How does a binder hold a surface made of flexible-looking loops and an exposed strand? Hydrophobic side chains there offer something to bury, but any backbone polar group covered along with them gives up water and needs a new partner. That is the problem posed by UPF0102 protein DFQ01_103282 from Paenibacillus, approached here with a nanobody. All structures and outcomes are computed, so they describe predicted interface quality that no experiment has checked.

The target sequence is: MIRPKRSRIETGRLGEEAAAAYLATAGYRILSRNWRCKAGEMDIAAEHNGTLVIVEVRTRTLGSSSAFGMAVESIDARKAYKVRLVAEAYIQSNKLYNMPVRCDAITVTLAQDGTAADITQLQGVF

The starting nanobody is: EVQLVESGGGLVQPGGSLRLSCAASGRTSSIYKMGWFRQAPGKGRELVASINLVSGFIYYPDSVEGRFTISRDNAKRMVYLQMNSLRAEDTAVYYCAAAVEISTWESEDYWGQGTQVTVSS

This is the structural model for those sequences.
Amino acid sequence: MIRPKRSRIETGRLGEEAAAAYLATAGYRILSRNWRCKAGEMDIAAEHNGTLVIVEVRTRTLGSSSAFGMAVESIDARKAYKVRLVAEAYIQSNKLYNMPVRCDAITVTLAQDGTAADITQLQGVF
Amino acid sequence: EVQLVESGGGLVQPGGSLRLSCAASGRTSSIYKMGWFRQAPGKGRELVASINLVSGFIYYPDSVEGRFTISRDNAKRMVYLQMNSLRAEDTAVYYCAAAVEISTWESEDYWGQGTQVTVSS
């Protein structure tokens, strides 16, 4: 029996769920998910020790690449700027003024059955 | 630069056990994940265990779960694979792998030379 392949939308959803669960286990309080504004969208907003943490989640499936580690890809200045613009819009919309803010990345690698095979959090990379 | 050296492979009967070791040397402080792959003749390389050294996250595919256990000794930069209840299907060359962070969102993979595991009557 051949299991149907996941869509990009389903893969992204599973990755975001895994990232949110990981953060919750690590003591983060999830405030919002998939929040949208004119400047763009963000995957997760969370609070940890009085800091607002905005998280971009990147998900891939094990075996979709020959690499063991993270995909070879850099964060350029445009992406970092965009993430920070969305963070500012979120702060304004939710009246979270004067709160320290940090913008993180989480990479999720899913096994073929949709379970998490790896999760890596990179703090302050945006 | 990182060097990985595997040991512990060999010939074993079905139902037997082996313990593989992987020693990392060189610039090991940037290693954030280690694991074991295997490759049987005519097949692609398959991940059989990994451990994220930062998060502690451990992964096994269904084919080995419950039979294989990955563990580490951070002081020695050693990773072990305990393989129990071995089957003929586990026959393969086993490779240690390490992922090294070289910059934001970028990593480099390092591989050992491999150690043969043969499960046969």

Numbering runs sequentially along each chain, without an antibody scheme. Initially, the nanobody's CDR2 lies against the target segment A116 to T120, while CDR1, CDR3 and framework residues surround the target loop bearing F68 and M70. Each step is compared with the reference, the best design so far. Replacements are always in the binder.

The first step combines N52K in CDR2 with E106T in CDR3, and predicted affinity decreases. N52 hydrogen-bonds to target D118, T120 and the backbone of I119, whereas E106 only grazes target S74. The variant has no reliable pose. A long lysine may be unable to reproduce the amide's short-range bonds, though the two replacements cannot be separated.

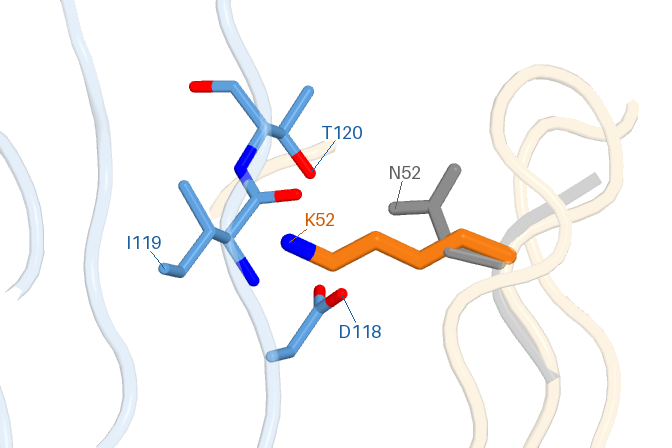
N52K overlaid on the reference pose, with the old side chain gray, the new one orange, and target D118, I119 and T120 blue. Each close-up shows one of several predicted models, with close polar atoms joined by dashes; some don't hold up in repeat predictions, and the text doesn't count them.

Next come Y59T in CDR2 and T104I in CDR3, which are predicted to destabilize the complex. Y59 rests on target L62, A111 and A117, and T104 on target I75 and V125. Threonine has less reach than tyrosine, and isoleucine adds bulk. Either could matter, but the model is too uncertain to show new contacts.

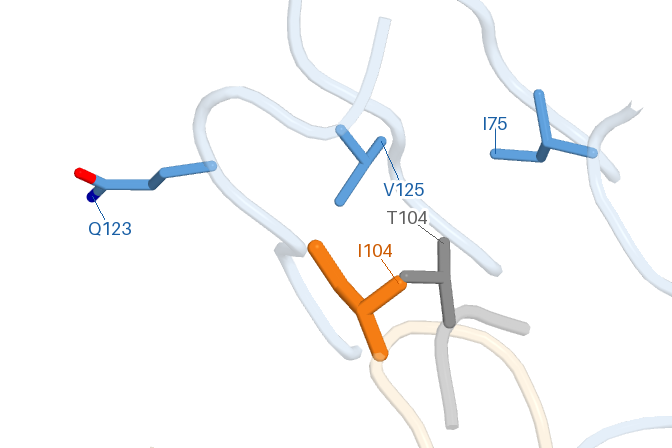
T104I overlaid on the reference pose, near target I75, Q123 and V125.

With N52D and W105Y, the modelled interaction gets weaker. Aspartate would put a negative charge beside target D118 and remove the amide's hydrogen-bond donor. In CDR3, tyrosine offers a smaller ring to the patch that W105 covers, including target I75, L122 and F126. Both explanations are inferences, since no dependable pose emerges.

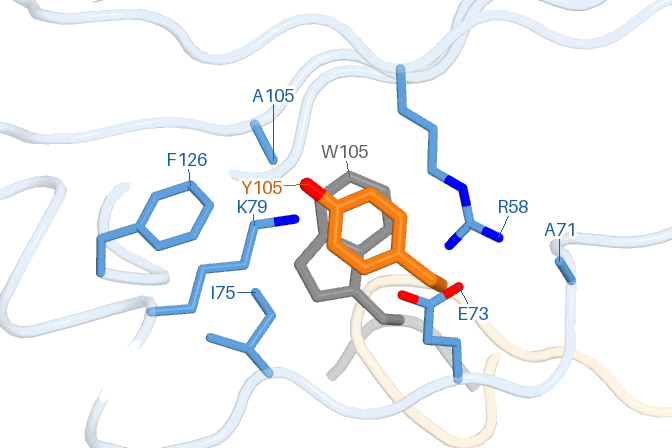
W105Y overlaid on the reference pose, among target residues including R58, I75, A105 and F126.

The pair K33R, in CDR1, and E101R, in CDR3, is far superior by the score. Like lysine, R33 forms a salt bridge with target D118 and both packs against F68 and bonds to its backbone, despite the nearby positive charge of target R60. It also adds a hydrogen bond to the backbone of target A117, plausibly because guanidinium can donate in several directions. Position 101 stays peripheral, brushing target L122 and now T120. The credit belongs to the pair, and both enter the reference.

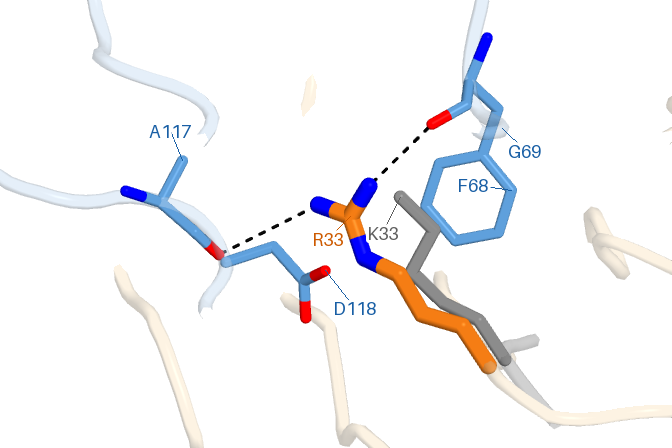
K33R beside target F68, G69, A117 and D118.

R33F with N52H has a strongly negative predicted effect, and the binder cannot be placed with confidence. Phenylalanine can supply neither R33's salt bridge nor its hydrogen bonds, and histidine arranges its polar atoms differently from N52. Together they probably disrupt the network around target D118.

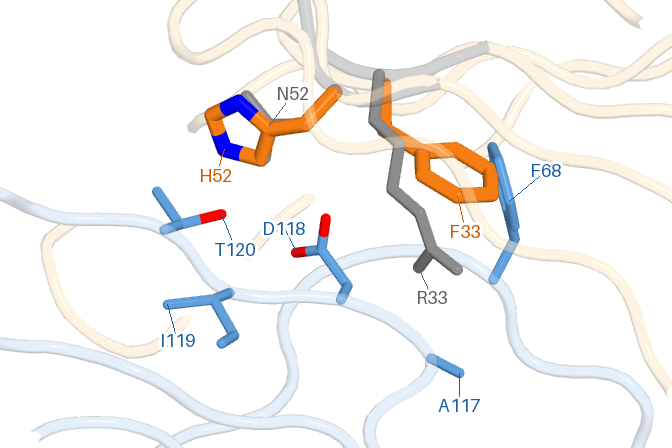
R33F and N52H overlaid on the reference pose, with target F68 and A117 to T120.

When F57S and Y59F are made together in CDR2, predicted affinity decreases sharply. F57 lies along target A116 to I119, and Y59 now covers target A111 and A117. Serine gives up an entire ring, while phenylalanine drops only a hydroxyl. That suggests position 57 as the cause, but the uncertain model cannot confirm it.

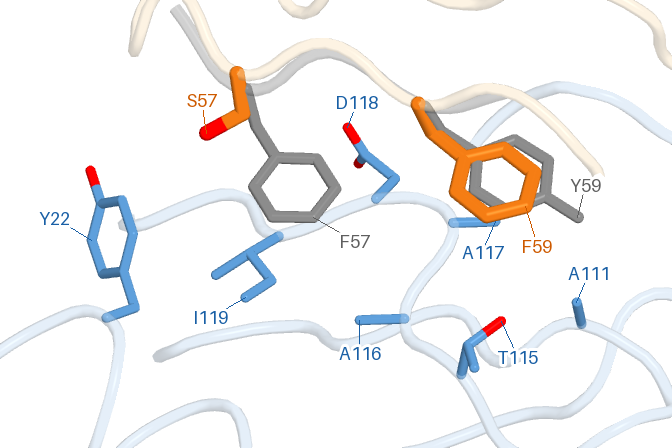
F57S and Y59F overlaid on the reference pose, near target A111 and A116 to I119.

F57R alone is inferior by the score. Of the stretch that phenylalanine covers, arginine touches only target I119. Other contacts go too: N52 loses its bond to the I119 backbone, S55 leaves target Y22, and W105 leaves target S74. The flat ring thus seems to help seat its neighbours as well as bury surface.

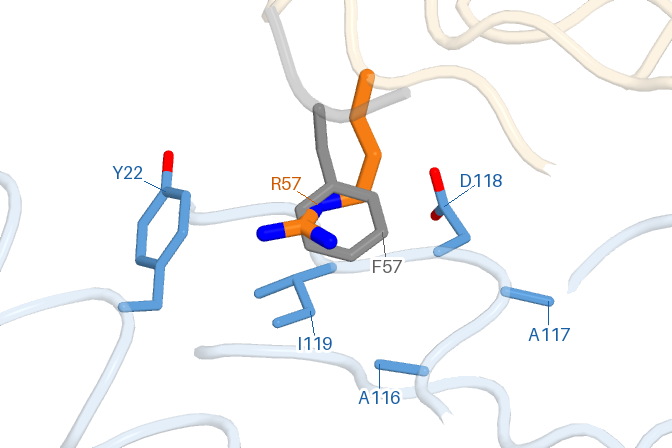
F57R with target Y22 and A116 to I119.

Combining N52G with S107I in CDR3 is predicted to destabilize the complex severely. Glycine has no side chain to make N52's hydrogen bonds, and isoleucine lacks the hydroxyl that S107 offers to the backbone of target M70. Without a trustworthy pose or separate variants, the loss cannot be apportioned.

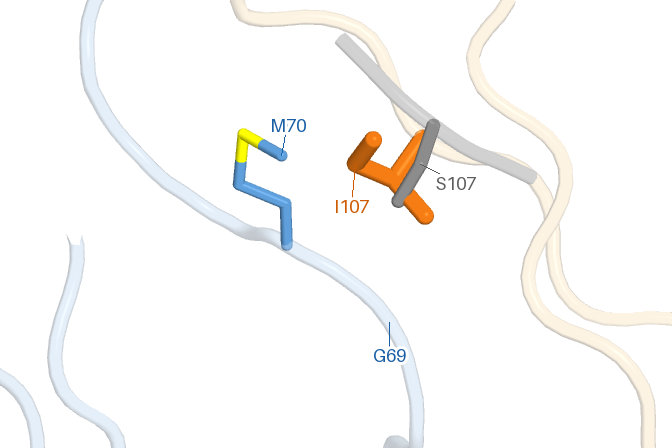
S107I overlaid on the reference pose, beside target G69 and M70.

The modelled interaction gets much weaker with Y32E in CDR1 and R101Q. Y32 packs against target M70 and bonds to its backbone, while R101 makes only glancing contact. The variant's placement is unreliable, but exchanging an aromatic donor for a carboxylate beside methionine is a plausible cost.

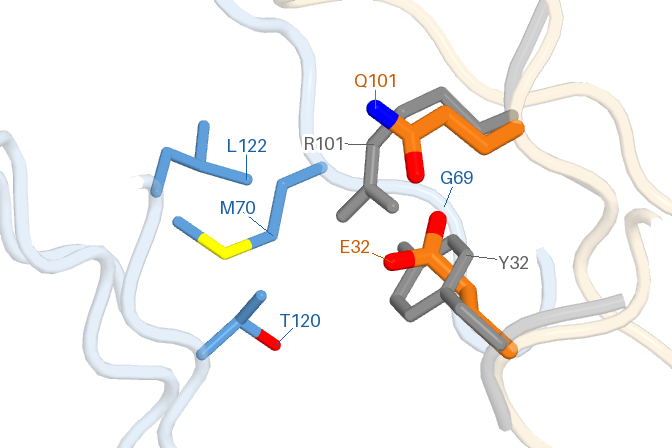
Y32E and R101Q with target G69, M70, T120 and L122.

F57S by itself lowers predicted affinity greatly and leaves no convincing pose. Serine is presumably too small to cover target A116 to I119. This replacement is therefore enough to account for the earlier result with Y59F, whose own effect remains unknown.

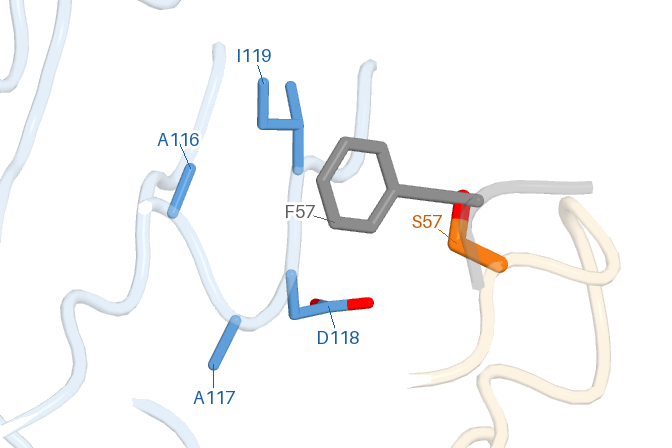
F57S beside target A116 to I119.

For W105L and D109N, both in CDR3, the predicted effect is negative. Leucine retains target I75 and L122 but gives up V72, S74, A105, V125 and F126. N109 keeps the bond to the backbone of target G69, yet loses D109's packing and backbone bond at F68. Both positions shed contacts, so both may contribute.

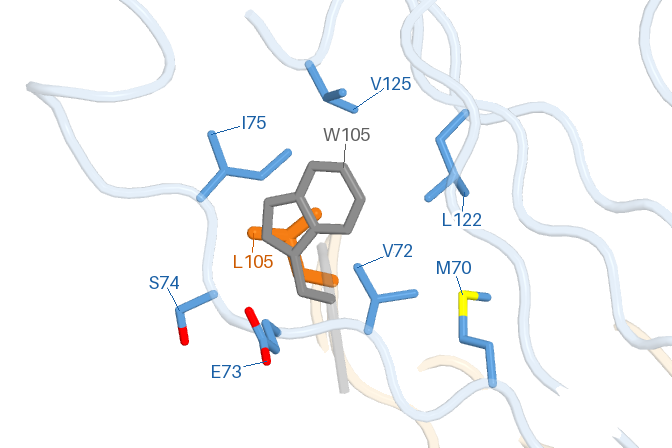
W105L among target residues including V72, I75, L122 and V125.

The single replacement S107V is predicted to stabilize the complex. Serine's hydrogen bond to the backbone of target M70 gives way to valine packing against G69, M70 and A71. Elsewhere, R101 settles onto target L122, and W105 gains a main-chain hydrogen bond with target V72. A compact hydrophobic group apparently fits this loop better than a hydroxyl does, and V107 joins the reference.

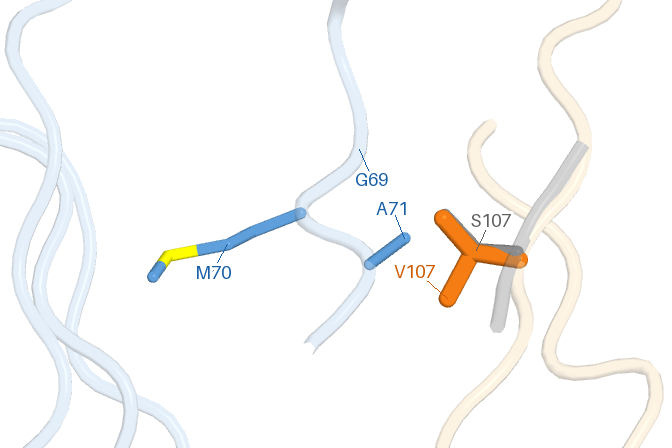
S107V against target G69, M70 and A71.

With S55N in CDR2 and E106K, predicted affinity increases. In the reference, S55 simply rests against Y22 on a target helix, whereas the longer N55 hydrogen-bonds to Y22 and to the backbone of target I119. Neither residue at 106 contacts the target steadily. The new bonds are the visible explanation, although an effect of the charge reversal is possible. Both replacements are carried forward.

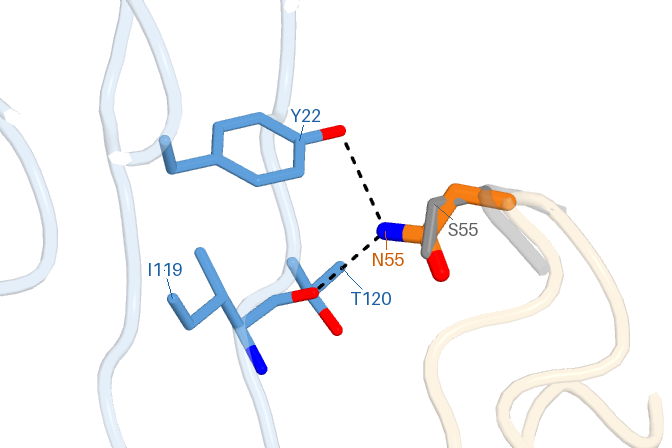
S55N with target Y22, I119 and T120.

Y59L with D109E is far inferior by the score. Leucine removes the ring lying on target A111 and A117. Glutamate preserves the charge of D109 but lengthens a side chain that fits against target A67 and F68 and bonds to the F68 and G69 backbone. Shape may matter at either site, though the pose is too doubtful to say.

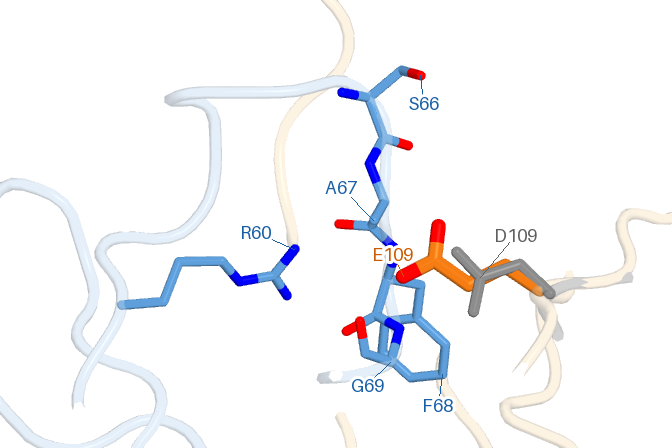
D109E overlaid on the reference pose, near target R60 and S66 to G69.

Under Y32F and F57N, the modelled interaction weakens markedly and no credible pose is found. Phenylalanine lacks the hydroxyl for Y32's bond to the backbone of target M70. Asparagine, like serine and arginine before it, removes the ring at 57, so Y32F cannot be judged separately.

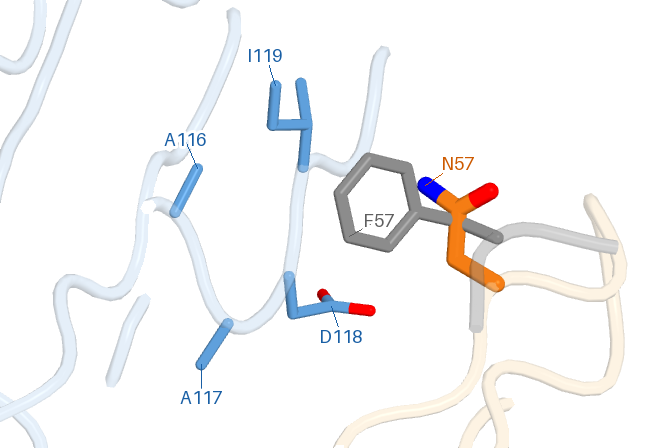
F57N beside target A116 to I119.

The best design overall carries K33R, S55N, E101R, E106K and S107V. It is far superior to the start by the score, and its interface is predicted with confidence.

Its sequence is: EVQLVESGGGLVQPGGSLRLSCAASGRTSSIYRMGWFRQAPGKGRELVASINLVNGFIYYPDSVEGRFTISRDNAKRMVYLQMNSLRAEDTAVYYCAAAVRISTWKVEDYWGQGTQVTVSS

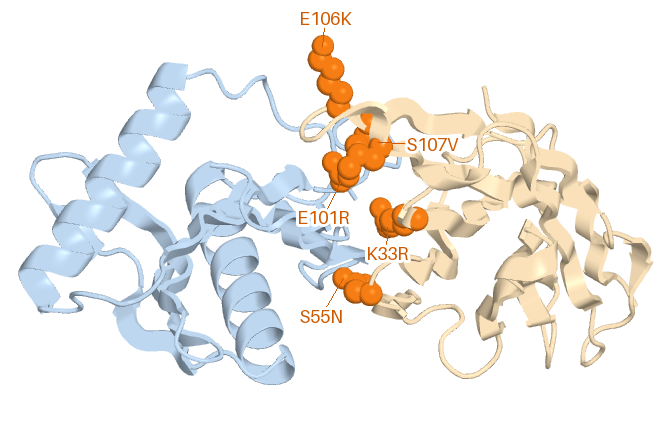
The final complex, with the target pale blue, the binder pale orange, and side chains that differ from the start as orange spheres.

What the predictions favor is close packing paired with hydrogen bonds to the target's backbone. Along the target's A116 to T120 segment, they favor an aromatic ring at binder position 57, arginine at 33 to pair with D118, and small amides at 52 and 55. At the target's F68 loop, they favor compact valine at binder position 107, with Y32 and D109 bonding to the backbone and F37, A97, A99 and W111 enclosing F68. Binder W105 supplies a broad ring for target V72, I75, L122, V125 and F126, and Y59 covers target A111 and A117.

The clearest thing to avoid is a small polar or charged residue at 57, since single replacements support that position and 107 most directly. The predictions also discourage replacing N52, removing the positive charge at 33, shrinking W105, or altering Y32, Y59 and D109, but that evidence comes from paired replacements and is less certain.